Researcher: The target is a KaiC-like domain-containing protein from Thermococcaceae: MELINTKIPQLDEALGGGILEDSIVLITYDTYSQGWTLAFEILRKRIEEGDFGVIINSVLPLSMLNMELRRIGFDIFKEGEKGNLGIIDVFASFYGINYQQPYVYYENMDRETYLPKFMSLYRKMLSERIKDRRPIGIQVTADGFAFLIGEERELRNLQKNLAAKENALLHEKRKRPINITLLNRDRVSQRYLSWLSLYSQYQIDFSSQEGRLEEKMFIRKSPLPNFKPTTRIFKLENGKINII

The starting nanobody, numbered sequentially along its chain, is: EVQLVESGGGLVQAGGSLRLFCAASGFTVSDSNIAWLRQAPGKRREWVADIDSKGYTLYADSVKDRFTISRDNAKNTVSLQMNSLKPEDTAIYFCARFEPILILGVLYNNIYGAYWGQGTQVTVSS

In silico complex, binder last:
């Protein structure tokens, strides 16, 4: 298993060295937190290293999502046009939005059909665009999926896929992905959060503080040896992320 | 023993048709996800089409509306009907089993099962 450098030194140190490939990184935050921006800073840095971004959108039209991302200087349309990013748009698939960009993948979906259609769109993106690059996935967001699909259905589907992965014969030459899952804790049950935490190898929890730019960033979980849970201070200021 | 054997390839003129077959043994296609891939000379293997265990199909843009993937559970086979063939479709065609490992937005590399034969050659002359 390869250990991936986030190119964010204070984050790598706090995680115990970096992110193992084939890992799930759970980032949770409250409603007023800016902690979700860390996922896109990791993606920006990894794109510079030659990785491919896969945004899985379940929450907003892309124009609105990109407006939020511009706060840290990230432009999903520019990165898509450069060939560094693809989008699997579940929100557009459920609500019938049409996009002209060839790197935006969508297909008419509902709660019953989304899983096989999502899988087919990802396979298409792997063959046509990702090729031999490492996929860096950002799920925007697990609470968005929970709203569209239902918490219990998503947890059952995850369990079935974990069992299928354990039984699978792997004849894979592609670099293994890193998956970053964004979760607004305020929009889901504690039970859903606790199961997602179990399945994730890393967990970072952000807590906003009323009247302050500084947020508590608790690195709760890492699979790396000698890791100890630790708290850092996170601040997004003038489009720049600072971790102290 | 798990095996997938491709057949039905051949030489055909541009605009013609061929039907490829993927015969499975050691497992049932009704419970499986099966893909067709192809490899042209000097090119990387590329995905062509697939059919999942629930019957949902997807096609690469280059073959959409010309190729049809289907499953025959009684014969334990998957087929690829190829119409309006072009010289660019010339390749060795392979079938593979795959597993859907992505849920809650968690990405994983596609897992194709082992190819159990040499594939079947399709040659489209102009």
């Amino acid at each position: 298993m390869e250990l991936i450098n986030t190119k964010i030194p204070q984050l790598d140190e706090a995680l115990g060295g970096g992110i193992l490939e084939d890992s799930i990184v759970l980032i949770t935050y409250d409603t007023y937190s800016q902690g979700w921006t860390l996922a896109f800073e990791i993606l920006r840095k990894r794109i510079e290293e030659g990785d491919f971004g896969v945004i899985i959108n379940s929450v907003l039209p892309l124009s609105m999502l990109n407006m939020e991302l511009r706060r840290i200087g990230f432009d999903i349309f520019k990165e898509g046009e450069k060939g560094n990013l693809g989008i699997i748009d579940v929100f557009a698939s459920f609500y019938g939005i049409n996009y002209q960009q060839p790197y935006v993948y969508y297909e008419n979906m509902d709660r019953e059909t989304y899983l096989p259609k999502f899988m087919s769109l990802y396979r298409k993106m792997l063959s046509e665009r990702i090729k031999d690059r490492r996929p860096i996935g950002i799920q925007v967001t697990a609470d968005g999926f929970a709203f569209l699909i239902g918490e219990e259905r998503e947890l059952r589907n995850l369990q079935k896929n974990l069992a299928a992965k354990e039984n699978a014969l792997l004849h894979e030459k592609r670099k293994r992905p890193i998956n970053i899952t964004l979760l607004n804790r305020d929009r889901v049950s504690q039970r859903y959060l606790s199961w997602l935490s179990l399945y994730s190898q890393y967990q970072i929890d952000f807590s906003s503080q009323e009247g302050r730019l500084e947020e508590k960033m608790f690195i709760r979980k890492s699979p790396l040896p000698n890791f100890k849970p630790t708290t850092r201070i996170f601040k997004l200021e003038n489009g720049k992320i600072n971790i102290i | 023993e798990v095996q997938l054997v491709e057949s039905g390839g051949g030489l055909v003129q541009a605009g013609g048709s061929l039907r490829l077959f993927c015969a499975a043994s050691g497992f049932t296609v009704s419970d499986s996800n099966i893909a067709w891939l192809r490899q042209a000379p000097g090119k990387r293997r590329e995905w062509v089409a697939d059919i999942d265990s629930k019957g949902y199909t997807l096609y690469a843009d280059s073959v959409k509306d010309r190729f049809t993937i289907s499953r025959d559970n009684a014969k334990n086979t998957v087929s690829l009907q190829m119409n309006s063939l072009k010289p660019e479709d010339t390749a060795i065609y392979f079938c593979a089993r795959f597993e859907p490992i992505l849920i809650l937005g968690v990405l994983y590399n596609n897992i194709y099962g082992a190819y159990w034969g040499q594939g079947t050659q399709v040659t489209v002359s102009s």

Modeller: All structures and binding effects here are computed, and none has been tested experimentally.

Researcher: What does Phe98→Glu/Pro100→Asn/Gly105→Tyr do in the binder's CDR3?

Modeller: Computed binding goes down, so the starting design remains the running best. Neither version has a reliable placement on the target, leaving no contacts to explain the drop.

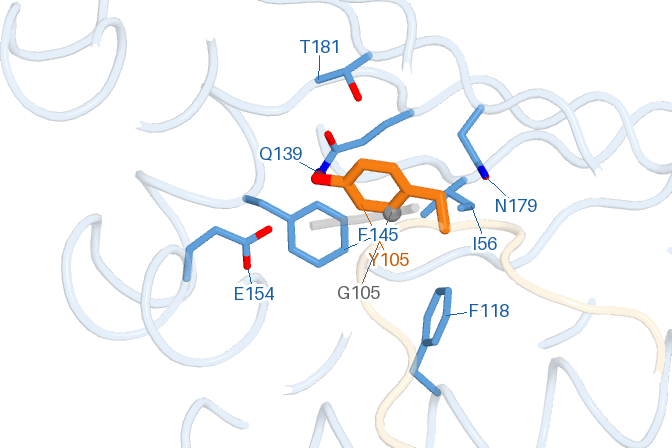
Gly105→Tyr near target Ile56, Phe118 and Gln139, with the old side chain gray, the new orange and target residues blue. Dashes in these pictures mark polar contacts in a single prediction; the text goes by what most predictions agree on, which may be fewer bonds.

Researcher: And Asn110→Arg, also in CDR3?

Modeller: The score is essentially level, and the change is not kept. With or without the added positive charge, the binder's position is uncertain.

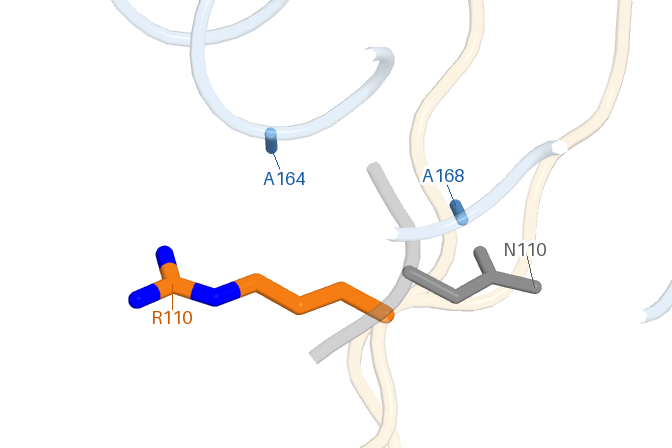
Asn110→Arg near target Ala164 and Ala168, with the old binder overlaid on the new pose.

Researcher: What about Lys54→Ser/Thr57→Ala/Ile111→Arg, spanning CDR2 and CDR3?

Modeller: This mutant is superior by the score and becomes the running best. A well-defined complex now appears. Binder Arg111 forms a salt bridge with target Asp22 and lies against target Ala168 and Lys165, despite the lysine's like charge. In CDR2, Ser54 grazes target Pro116 and Ser120, and Ala57 grazes target Arg123. The salt bridge, impossible for isoleucine, may help, but the three changes share the credit.

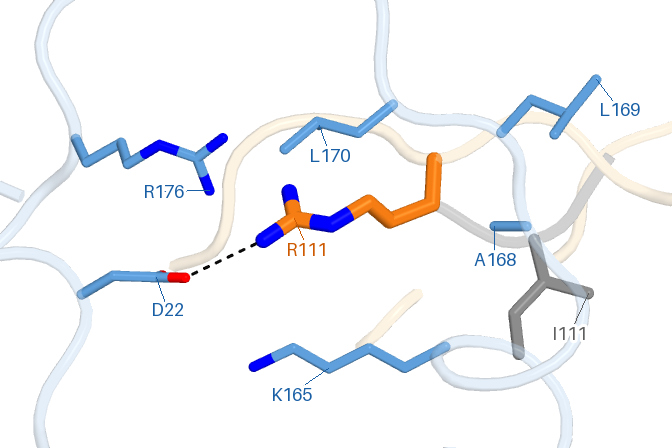
Ile111→Arg near target Asp22, Lys165 and Ala168, with the old binder overlaid on the new pose.

Researcher: How does Asp52→Trp/Ser53→Phe/Asn109→Met fare?

Modeller: Computed binding goes down sharply, and the placement becomes unreliable. In the running best, CDR2's Asp52 pairs with target Arg123 and hydrogen-bonds to target Ser120, while its neighbour Ser53 skims target Pro116. CDR3's Asn109 hydrogen-bonds to the backbone of target Arg174. The larger, hydrophobic replacements probably forfeit those polar bonds.

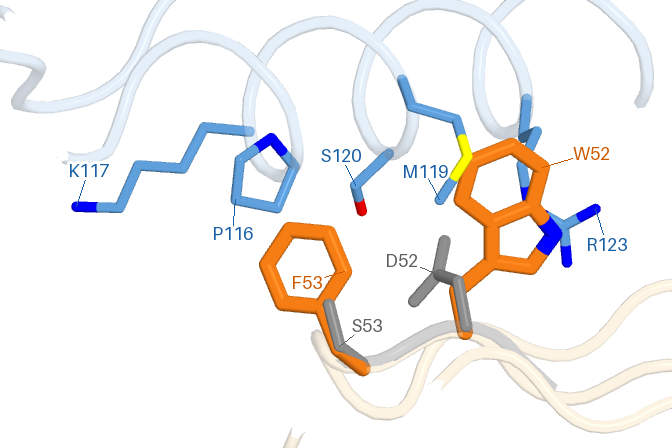
Asp52→Trp/Ser53→Phe overlaid on the earlier pose, near target Pro116, Ser120 and Arg123.

Researcher: What happens with Ile101→Trp/Arg111→Asn in CDR3?

Modeller: It is inferior by the score, with no dependable placement. Both original residues rest against target Lys165. Neutral asparagine cannot keep the salt bridge to target Asp22, and tryptophan may be too bulky, but these effects cannot be separated.

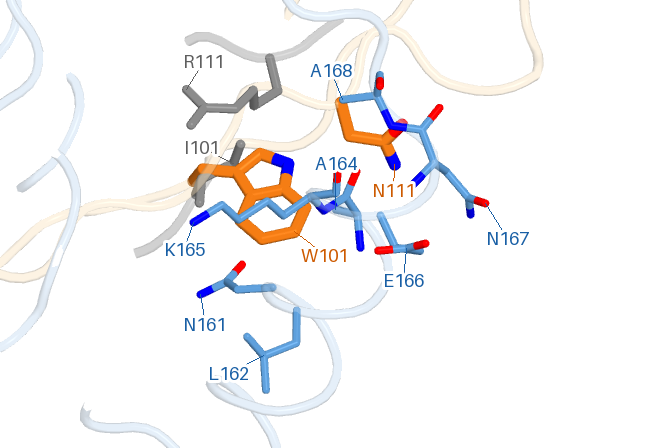
Ile101→Trp/Arg111→Asn overlaid on the earlier pose, near target Ala164, Lys165 and Ala168.

Researcher: And Phe98→Trp alone?

Modeller: Computed binding holds about steady, so Phe98 stays. The larger ring lies against target Met119 and Arg123, where phenylalanine only brushes Arg123. However, binder Tyr112 loses a backbone hydrogen bond with target Leu169, possibly cancelling the gain.

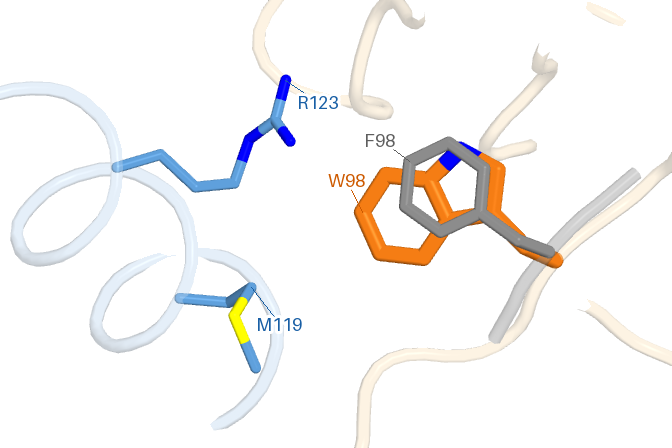
Phe98→Trp beside target Met119 and Arg123.

Researcher: What comes of Val106→Ile/Gly113→Tyr in CDR3?

Modeller: Computed binding goes up greatly, and both changes carry forward. Binder Ile106 meets target Ile24 and Asn179, just as valine does. Binder Tyr113 settles against target Leu169, whereas glycine only skims target Asn167 and Ala168. Covering a leucine with a ring plausibly helps, though neither change is tested alone here. Contacts also shift elsewhere: binder Phe98 gains target Met119, and binder Pro100 gains target Leu115 and Pro116.

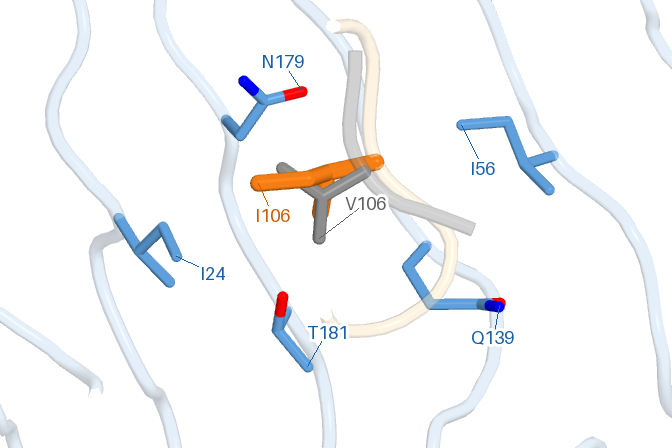
Val106→Ile near target Ile24, Ile56 and Asn179.

Researcher: How about Phe98→Ile/Pro100→Leu in the same loop?

Modeller: By the score, it is inferior to the running best. Binder Ile98 loses phenylalanine's contact with target Met119. Binder Leu100 keeps proline's contact with that methionine but loses target Leu115 and Pro116. Gains elsewhere in the loop do not compensate, suggesting that shape matters here as well as hydrophobicity.

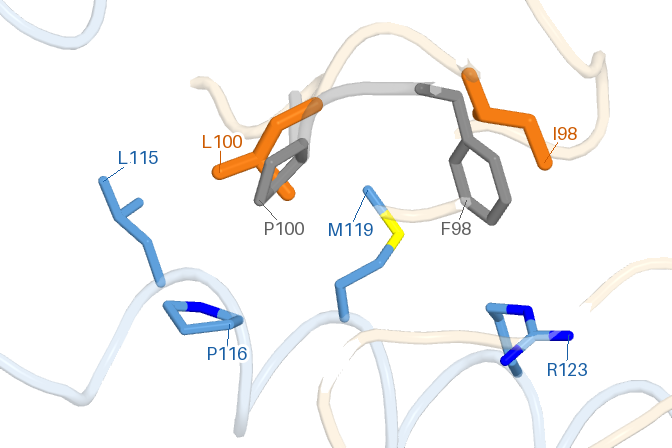
Phe98→Ile/Pro100→Leu near target Leu115, Pro116 and Met119.

Researcher: What does Gly105→Tyr do on its own?

Modeller: Computed binding goes down, and glycine stays. Tyrosine turns glancing contacts with target Ile56, Phe118, Gln139 and Phe145 into close packing and adds target Tyr114. Yet binder Leu102 loses target Tyr114, and binder Leu107 loses target Ile56. The ring seems to gain its contacts at its neighbours' expense.

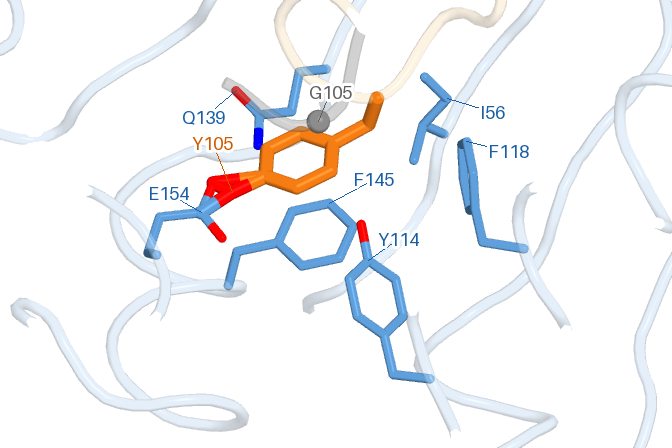
Gly105→Tyr among target Ile56, Tyr114, Phe118 and Phe145.

Researcher: And Ser54→Trp in CDR2?

Modeller: This mutant is inferior by the score and is dropped. Serine lightly touches target Glu107 and Ser120, while tryptophan leans on target Pro116 and Lys117. Binder Pro100 loses its own contact with that proline, so the two may compete for one surface.

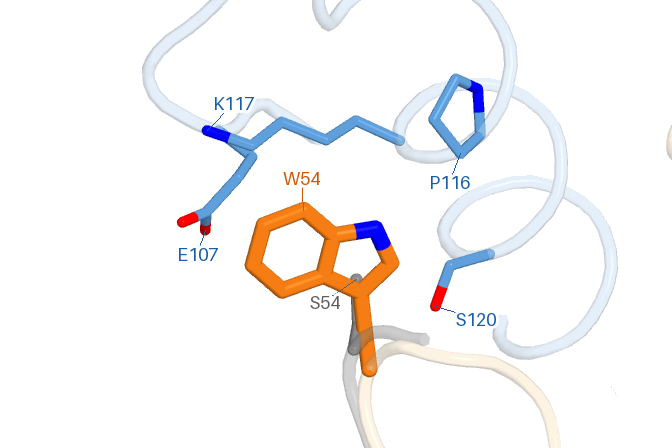
Ser54→Trp near target Glu107, Pro116, Lys117 and Ser120.

Researcher: What is the effect of Tyr56→Glu/Gly105→Tyr/Ile106→Val?

Modeller: Computed binding goes down, leaving the running best in place. CDR2's Glu56 keeps the backbone hydrogen bond to target Arg123, and binder Val106 retains target Ile24 and Asn179. Binder Tyr105, like glycine, makes only faint contact. Binder Leu102 again loses target Tyr114, consistent with tyrosine disturbing the loop, although the other changes may contribute.

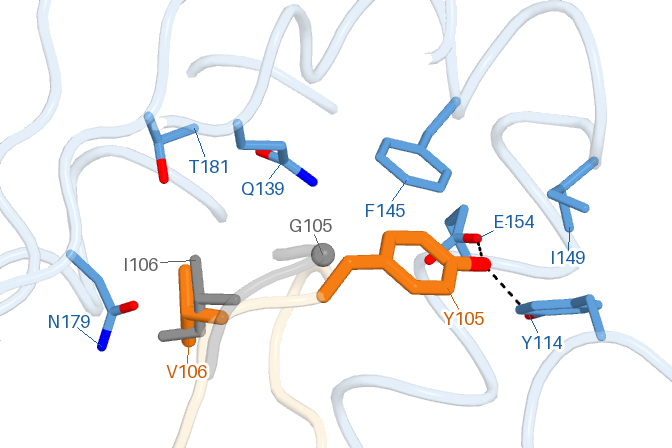
Gly105→Tyr/Ile106→Val near target Tyr114, Gln139 and Asn179.

Researcher: How does Asp52→Tyr/Leu102→Met/Tyr113→Trp compare?

Modeller: It is far inferior by the score, and its placement is unresolved. It alters three attachments at once: binder Asp52 with target Ser120 and Arg123, binder Leu102 with target Tyr114, Leu115 and Phe118, and binder Tyr113 with target Leu169. Both mutants that replace Asp52 with an aromatic fare badly, which implicates its salt bridge without isolating it.

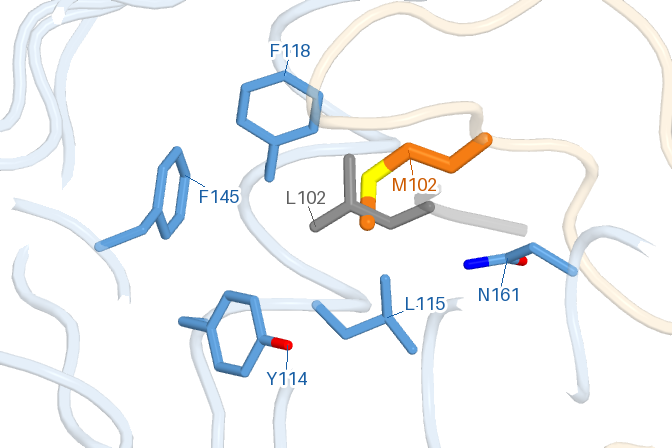
Leu102→Met near target Tyr114, Leu115 and Phe118.

Researcher: What about Asn109→Pro in CDR3?

Modeller: Computed binding goes up by a large margin, making this the running best. Asparagine's hydrogen bond, now to target Tyr122, gives way to proline resting against target Arg174 and Arg176. Proline restricts the backbone and may hold the loop in a suitable shape. Elsewhere, binder Tyr56 gains packing with target Arg123 and binder Ile101 with target Lys165, while binder Phe98 loses target Met119.

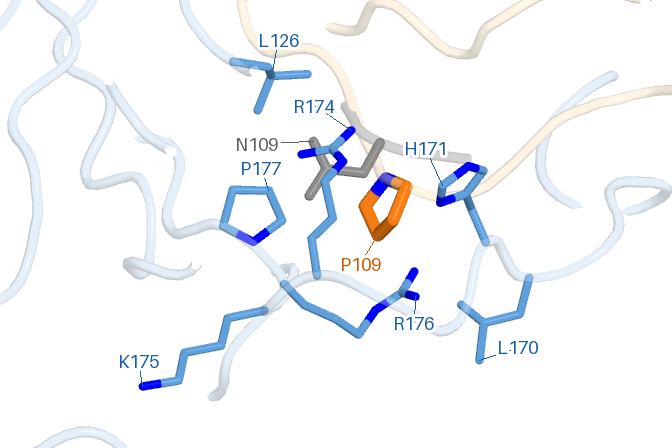
Asn109→Pro near target Arg174, Arg176 and Pro177.

Researcher: And Pro100→Gly/Asn110→Gly/Ala114→Asp, all in CDR3?

Modeller: The mutant is superior by the score, and all three changes are kept. At binder position 100, packing against target Met119 fades to a light touch. Binder Gly110 gives up asparagine's contact with target Lys165 and hydrogen bond to target Arg176, merely skimming the target loop around Leu169. Neither residue at binder position 114 contacts the target consistently. Framework Trp116 gains target Leu169, perhaps because the glycines let the loop resettle, but the contacts do not really explain the improvement.

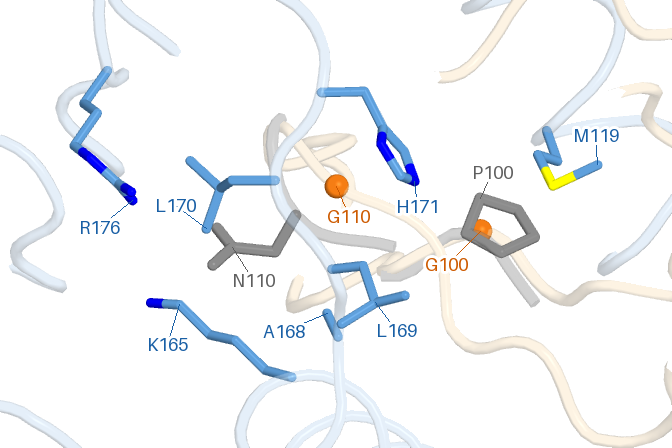
Pro100→Gly/Asn110→Gly near target Met119, Lys165, Leu169 and Arg176.

Researcher: Which design is best overall?

Modeller: That mutant, far superior to the start by the score and with a confidently predicted interface: EVQLVESGGGLVQAGGSLRLFCAASGFTVSDSNIAWLRQAPGKRREWVADIDSSGYALYADSVKDRFTISRDNAKNTVSLQMNSLKPEDTAIYFCARFEGILILGILYPGRYYDYWGQGTQVTVSS

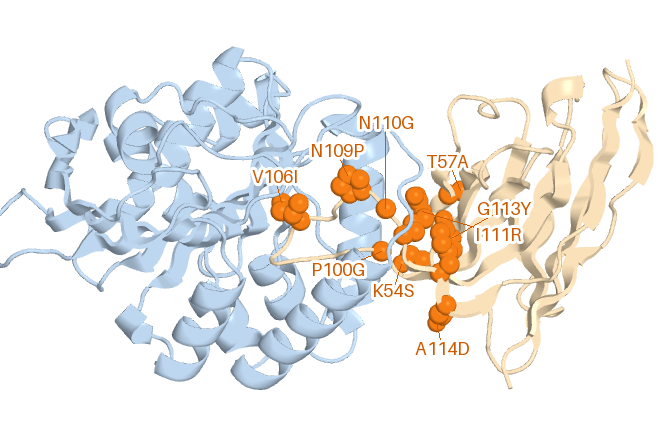
The whole final complex, with the target pale blue, the binder pale orange and side chains that differ from the start as orange spheres.

Researcher: What does this target want from a binder?

Modeller: The predictions favor an acidic CDR2 around target Arg123. Binder Asp50 and Asp52 form salt bridges with it, while binder Tyr56 and Leu58 lie alongside.

They also favor a largely hydrophobic CDR3. Binder Ile101 and Tyr108 meet target Lys165, binder Leu102 covers target Phe118, and binder Ile103 and Leu104 cover target Ile24 and Leu158. Binder Ile106 sits against target Asn179, and binder Leu107 against target Tyr122. Proline at binder position 109, beside target Arg174 and Pro177, is the clearest single gain.

Along the same target loop, binder Arg111 now pairs with target Glu172, and binder Tyr113 covers target Leu169 and His171, supported by framework Leu37, Trp47 and Trp116.

The predictions disfavor large aromatics at binder positions 54 and 105, where added contacts come with losses nearby. On the weaker evidence of combined changes, they also disfavor replacing binder Asp52 or Arg111 with uncharged residues.